Side-chain edits in a minibinder against a methyltransferase type 12 domain-containing protein

The target is a methyltransferase type 12 domain-containing protein from Protostomia.

Target sequence: MIRYSVLHFTKMLVADAAERNKQPILDVLKSYLPAATSTKVLEIASGTGQHVSHFAEHLPDVTWQPSDITHAYLQSISAHIQHKKLTNVLPPIKVDITTPLEQWSLQDLKPETYDMIYNSNMVHISPWETSQGLFKAAGYLLKKDGVLFMYGPFKINGLLTPESNICFNEYLISQ

Starting binder: MSSIEIVIRFVPRRRPKSDEPLTPEERAEALEVALQIVRDIANGKDIPGLEVLDDDTVEIRLPEGDFEFDITITRP

The two are predicted to dock like this:
Amino acid sequence: MIRYSVLHFTKMLVADAAERNKQPILDVLKSYLPAATSTKVLEIASGTGQHVSHFAEHLPDVTWQPSDITHAYLQSISAHIQHKKLTNVLPPIKVDITTPLEQWSLQDLKPETYDMIYNSNMVHISPWETSQGLFKAAGYLLKKDGVLFMYGPFKINGLLTPESNICFNEYLISQ
Amino acid sequence: MSSIEIVIRFVPRRRPKSDEPLTPEERAEALEVALQIVRDIANGKDIPGLEVLDDDTVEIRLPEGDFEFDITITRP
């Protein structure tokens, strides 16, 4: 009994950035989910599992499928799920998105399964081939009208607003 | 050049518009094409067809290709 709880906690990883941004991301992500009780979301590159566990805790009617390639992260994801006693999160799966899509069906990943695919930071920090795999897999696995929802730091050189609006809008958003 | 944190949403559609849904293979092809847009955003490059919305949200309409995209870029 105590052995299980101690082993579980020692595998649970925590990243400060994920802790800070989990709630702001959730606030936006909610608006892109359908109002159906059968909603399914795949997370690619779940990392520590802080995002998926936070999202699942606040969205109990959504089913979450976390994934990563790294064994330590798969263990950390499971630890977060068990710590919060979540029942709407499937066991994490090992996914290498650089493999051909044909091999994904052998791993029980079926086309048109998900209403949303969520990813944090992959395009910014990953090789190009990995990003190509992510987008191809996302298109294949999404339902009709499903969305690819991405979070990450991006360089915006005046992209969102005129110069005066940038200053004002950033002030309002930060309040 | 500064970095900000952004949420990006993609919804691919046929061009010209059709009620026929995209197949999984067509969606995969469409999102692979859209990847270049995301790469340009990540590198701070100019985005053709960009329209700024009032909510710190932008919409991008590609002028050519087999697919049309609704792309929403939002700060959390």
């Amino acid at each position: 009994m105590i052995r299980y709880s101690v082993l579980h906690f020692t595998k649970m990883l925590v990243a400060d950035a994920a802790e800070r941004n989990k709630q702001p991301i959730l606030d936006v992500l909610k608006s892109y989910l359908p109002a159906a009780t059968s909603t399914k979301v795949l997370e690619i590159a779940s990392g520590t599992g802080q995002h998926v566990s936070h999202f699942a805790e606040h969205l109990p009617d959504v089913t979450w499928q976390p994934s990563d390639i790294t064994h330590a992260y798969l263990q950390s994801i499971s630890a977060h799920i068990q710590h919060k006693k979540l029942t709407n999160v499937l066991p994490p799966i090992k996914v290498d998105i650089t493999t051909p899509l044909e091999q994904w069906s052998l791993q029980d990943l079926k086309p048109e399964t998900y209403d949303m695919i969520y990813n944090s930071n992959m395009v910014h920090i990953s090789p190009w081939e990995t990003s190509q795999g992510l987008f191809k897999a996302a298109g294949y696995l999404l339902k009709k009208d499903g969305v690819l929802f991405m979070y990450g730091p991006f360089k915006i050189n005046g992209l969102l607003t005129p110069e005066s609006n940038i200053c004002f809008n950033e002030y309002l958003i930060s309040q | 050049m500064s970095s900000i944190e952004i949420v990006i949403r993609f919804v691919p559609r046929r061009r010209p518009k059709s009620d026929e849904p995209l197949t999984p293979e067509e969606r995969a092809e469409a999102l692979e094409v859209a990847l270049q847009i995301v790469r340009d955003i990540a590198n701070g490059k100019d985005i053709p067809g960009l329209e700024v919305l009032d909510d710190d949200t932008v919409e991008i309409r590609l002028p050519e290709g087999d697919f049309e995209f609704d792309i929403t870029i939002t700060r959390p």

All structures and binding outcomes here are computed predictions, not measurements.

1. The first candidate, V11P+P76V, edits two binder loop residues. Their original contacts are unknown, because the starting binder cannot be placed reliably on the target. The predicted effect on binding is strongly favorable, and this candidate becomes the reference, on which further edits are made. P11 now rests against target K144, and V76 against target P24 and Y151. Proline may stiffen its loop while valine covers a nonpolar patch, but neither edit can be credited separately.

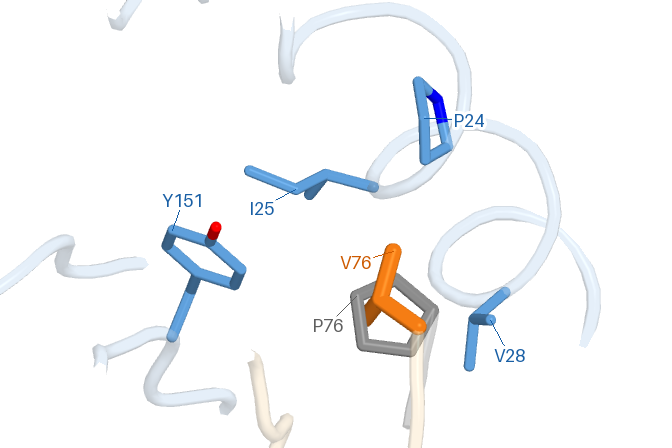
P76V beside target P24, I25, V28 and Y151, with the old side chain gray, the new one orange and target residues blue. Each close-up shows one of several predicted models, with close polar atoms joined by dashes; the text follows the consensus of the predictions, so the two can differ.

2. V7F enlarges a valine in the binder's first strand that touches target Y32, V147 and F149. Where this edit is made, predicted affinity drops sharply, and the reference stands. F7 keeps Y32 and V147 but loses F149. A rigid aromatic ring probably fits this site poorly, and new contacts elsewhere, including binder I8 with target L148, do not compensate.

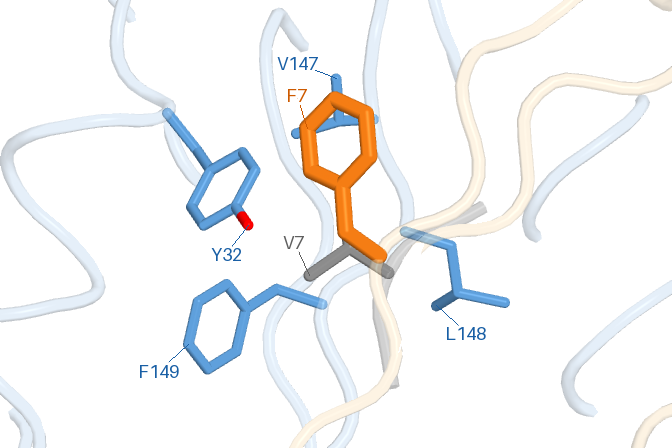
V7F with target Y32, V147, L148 and F149.

3. I4E replaces a first-strand isoleucine that lies against target F154 and I156 and shares a backbone hydrogen bond with target G152. The mutant is classed as strongly affinity-reducing in the prediction and is set aside. E4 retains the G152 bond and I156 contact, but trades packing against F154 for a hydrogen bond to its backbone. Placing a charge on this hydrophobic patch likely costs more than the bond returns.

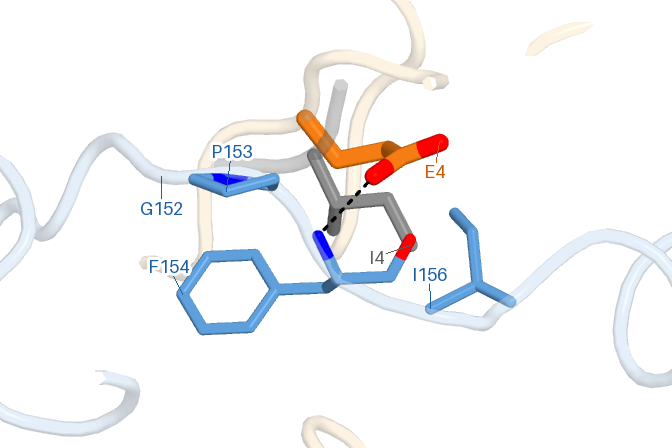
I4E with target G152, P153, F154 and I156.

4. L35K changes a leucine on the binder's helix that meets target W128, S131, Q132 and F135. Under this edit, computed affinity moves downward, so leucine stays. K35 loses S131, and hydrogen bonds from binder E32 to target Q132 and binder A42 to target K155 disappear. Lysine's flexible, charged chain seems a poor substitute for leucine beside these aromatic rings.

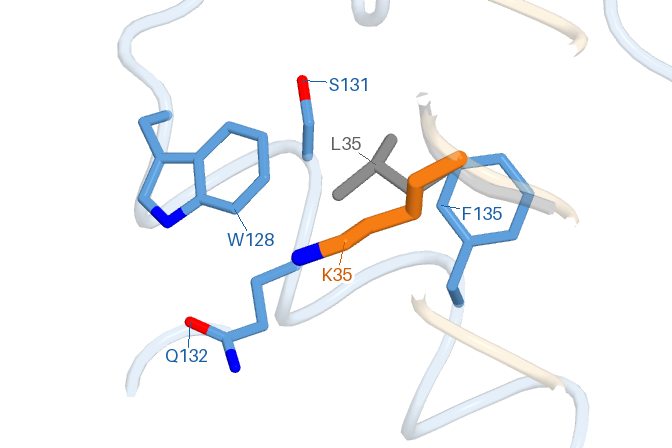
L35K with target W128, S131, Q132 and F135.

5. V7M+D46Q alters the strand valine touching target Y32, V147 and F149, plus a loop aspartate that only grazes target N157 and Q175. The resulting binder is predicted to grip about as firmly as the reference, and neither edit is kept. Q46 has no lasting target contact, while M7 keeps Y32 and V147 but loses F149. Phenylalanine loses F149 too, which suggests that its penalty comes from rigid bulk that flexible methionine avoids, although D46Q clouds the comparison.

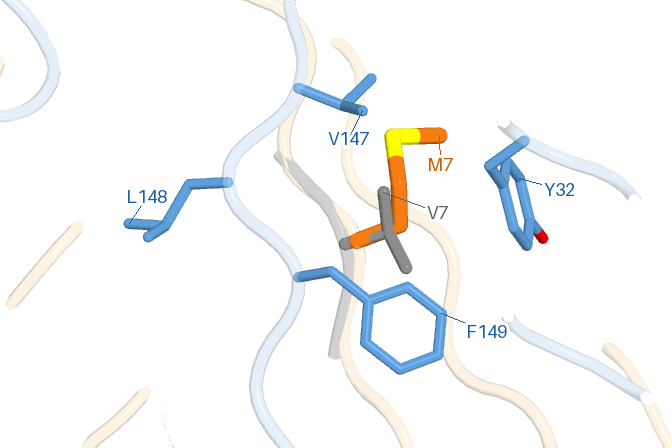
V7M with target Y32, V147, L148 and F149.

6. E5I replaces a first-strand glutamate lying against target V28, F149 and Y151. This variant's modelled grip is tighter than before, and it becomes the reference. I5 touches the same residues, so the gain probably reflects better-matched chemistry: isoleucine covers a hydrophobic surface without stripping water from a charge, and its branched shape suits a strand.

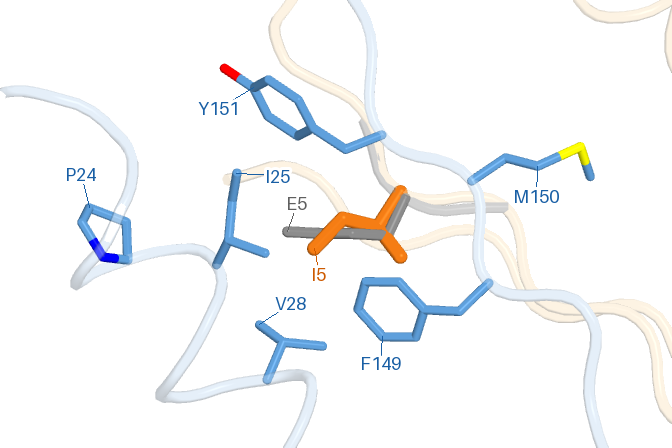
E5I with target residues including V28, F149 and Y151.

7. I5W+R39L changes that isoleucine, set against target V28, F149 and Y151, and a helix arginine touching target W128. The pair is predicted to be strongly unfavorable for binding and is dropped. W5 keeps its neighbors and adds target I25, while L39 still meets W128. Elsewhere, binder L31 loses target F135 and K136, and binder T74 loses V28. Tryptophan may wedge the surfaces apart, but R39L could also be responsible.

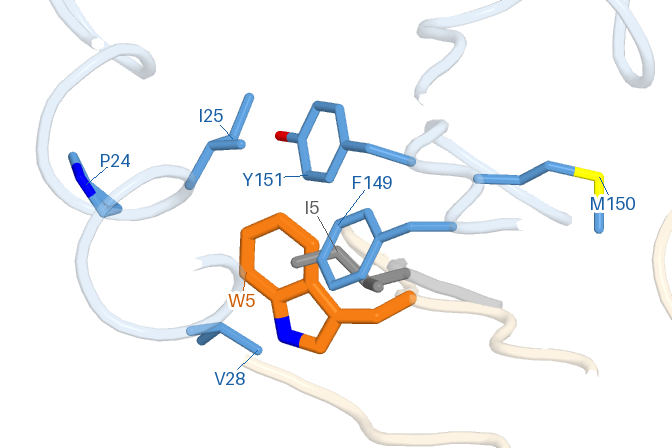
I5W with target residues including I25, V28, F149 and Y151.

8. I6A shortens a first-strand residue that contacts target M150 and F154 and bonds backbone to backbone with M150. With this edit, predicted affinity slips, and the reference is unchanged. A6 preserves the hydrogen bond but loses the side-chain packing, suggesting that strand pairing needs hydrophobic bulk to support it.

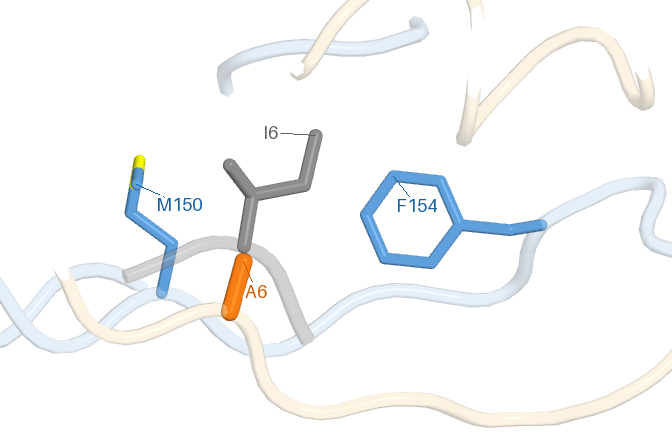
I6A with target M150 and F154.

9. V76L lengthens the binder's terminal residue, which touches target P24 in the current reference. The prediction classes this mutant as roughly affinity-neutral, so valine remains. L76 reaches target I25 and Y151 as well as P24. Extra contact may be worth little at a mobile chain end.

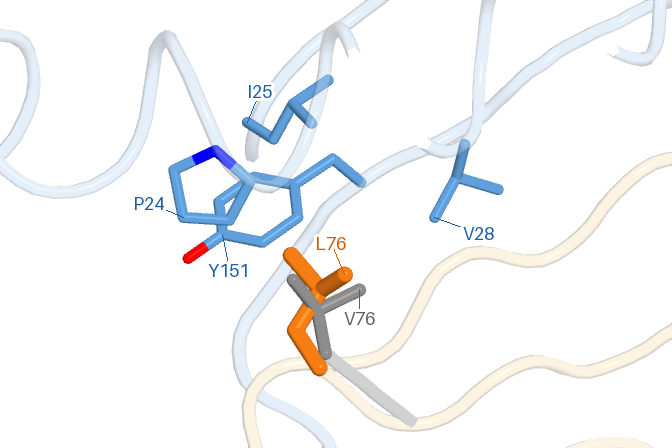
V76L with target P24, I25, V28 and Y151.

10. R75N replaces an arginine in the binder's fourth strand that leans on target L160. Under this edit, computed affinity hardly moves, and arginine is retained. N75 only brushes target L160 and N165, so arginine's packing there probably contributes little.

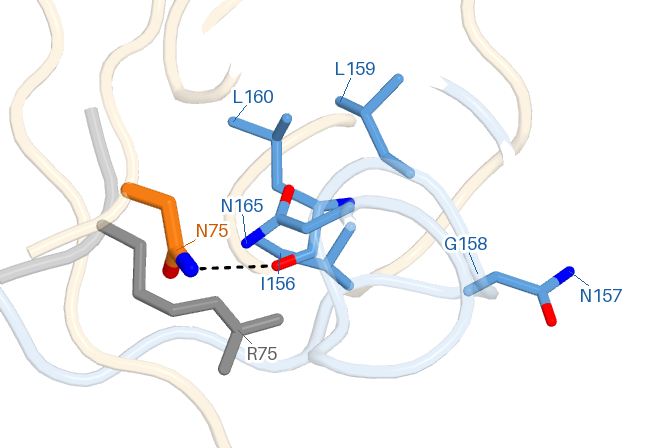
R75N with target residues including L159, L160 and N165.

11. R75L puts a hydrophobic side chain in place of the same arginine beside target L160. It yields a binder expected to hold about as firmly as the reference, which stays. L75 contacts target P162 instead. With charged, polar and nonpolar residues faring alike, this position appears permissive.

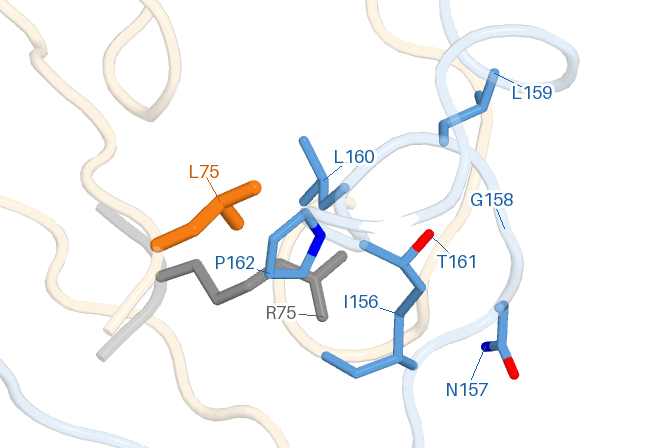
R75L with target residues including L160, T161 and P162.

12. R9M removes a first-strand arginine that touches target D145 and V147 and hydrogen-bonds to the D145 backbone. The variant's predicted grip is looser than before, and it is not carried forward. M9 still touches D145 but loses the bond and V147. Methionine offers length without a side-chain hydrogen-bond donor, which plausibly explains the decline.

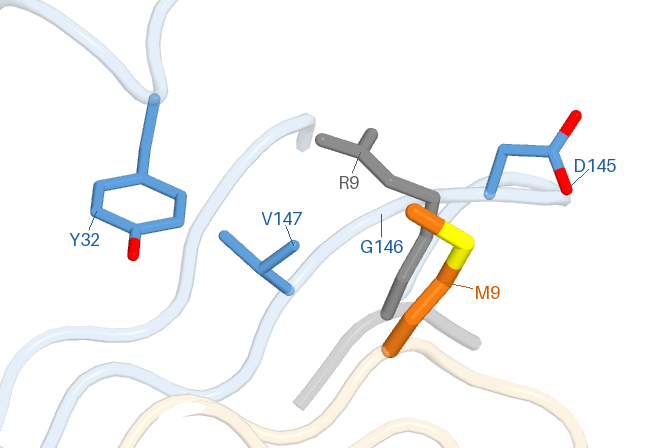
R9M with target Y32, D145, G146 and V147.

13. L31A trims a helix leucine that contacts target F135 and K136. The computed effect on binding is favorable, making this the reference. A31 keeps only F135, and the binder shifts. Its R27 now meets target E112 and hydrogen-bonds to the backbones of target G139 and L142, while binder R9 and F10 give up contacts with target D145, and F10 with target L148. The smaller side chain may let the helix settle into a better position.

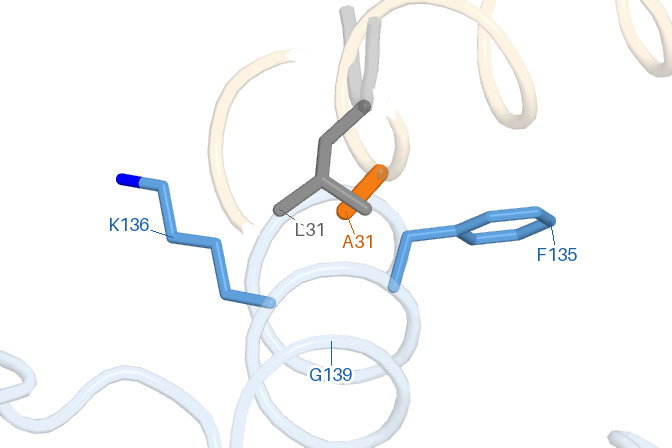
L31A with target F135, K136 and G139.

14. I4V slightly shrinks the strand residue that pairs with target G152 and touches target F154 and I156. Where this edit is made, predicted affinity is essentially preserved, and the reference keeps isoleucine. V4 maintains all these interactions, with some contacts changing elsewhere. Set beside I4E, this suggests that hydrophobic character matters more here than exact size.

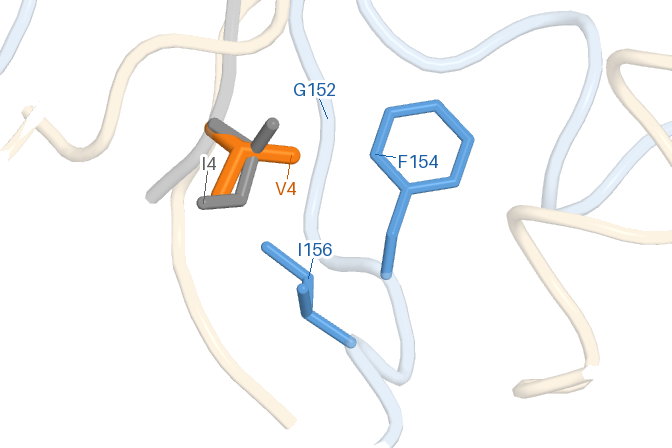
I4V with target G152, F154 and I156.

15. I41L reshapes a helix residue in marginal contact with target I156. Under this edit, modelled affinity stays about level, and the reference holds. L41 makes no persistent target contact, so the position probably lies too far out for this conservative swap to matter.

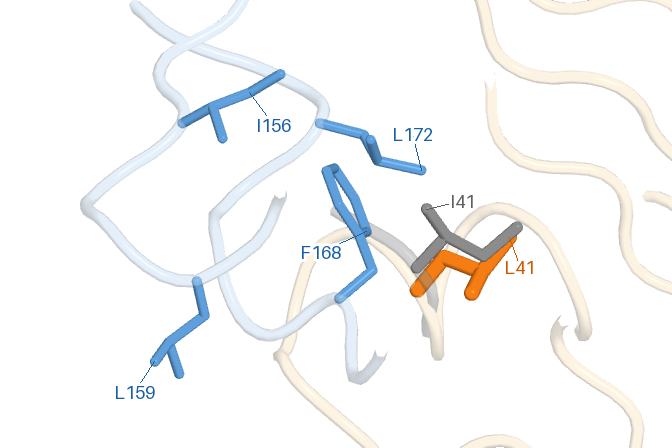
I41L with target I156, L159, F168 and L172.

16. A42E puts a longer, acidic side chain on the helix, where alanine just skims target I156. Predicted affinity moves upward, and the edit is kept. E42 lies against target F154 and K155 and hydrogen-bonds to the K155 backbone. The binder also shifts, bringing its L50 against target L159. Greater reach is a likely reason, perhaps helped by attraction to the lysine's positive charge.

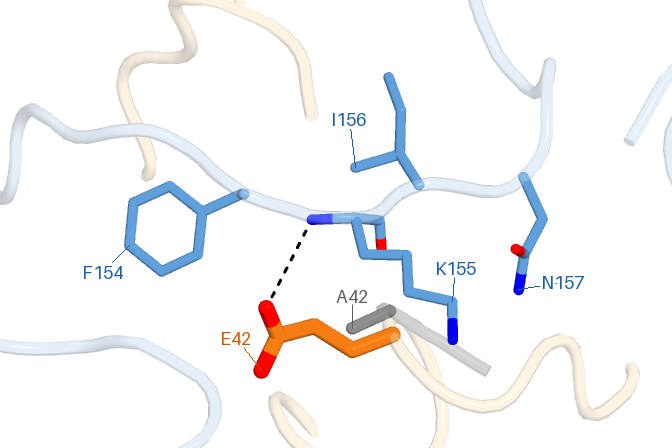
A42E with target F154, K155, I156 and N157.

The best design overall carries E5I+V11P+L31A+A42E+P76V. It has a confidently modelled interface and is predicted to bind far better than the start.

Final binder: MSSIIIVIRFPPRRRPKSDEPLTPEERAEAAEVALQIVRDIENGKDIPGLEVLDDDTVEIRLPEGDFEFDITITRV

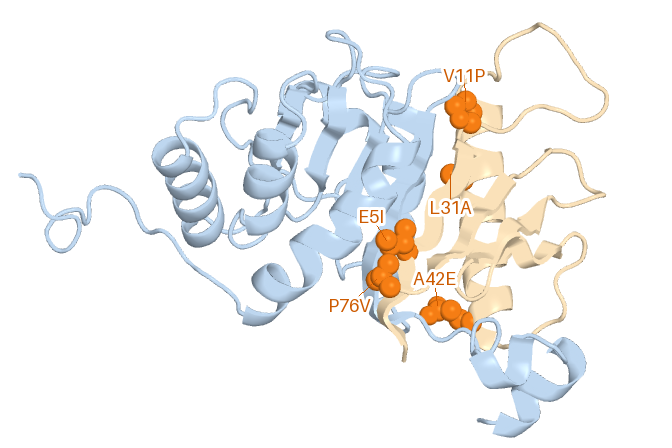
The final complex, with the target pale blue, the binder pale orange and side chains that differ from the start as orange spheres.

The predictions favor a binder whose first strand pairs with the target backbone from G146 to F154 and covers the neighboring hydrophobic surface. On the binder, that means isoleucine or valine at 4, isoleucine at 5 and 6, and valine or possibly methionine at 7. Arginine is preferred to methionine at 9, and P11 and V76 are favored as a pair.

The binder's helix supplies the other main contact surface. There the predictions favor a small residue at 31 against target F135, leucine at 35 beside target W128 and F135, and glutamate at 42 reaching target K155. Binder positions 41 and 75 tolerate the substitutions tried, as 76 does leucine.

The predictions argue against charge at binder positions 4, 5 and 35, an aromatic ring at 7, and alanine at 6. Tryptophan at 5 is also suspect, though it is tested only alongside R39L. Across these edits, suitable size and chemistry appear to matter more than simply touching more of the target.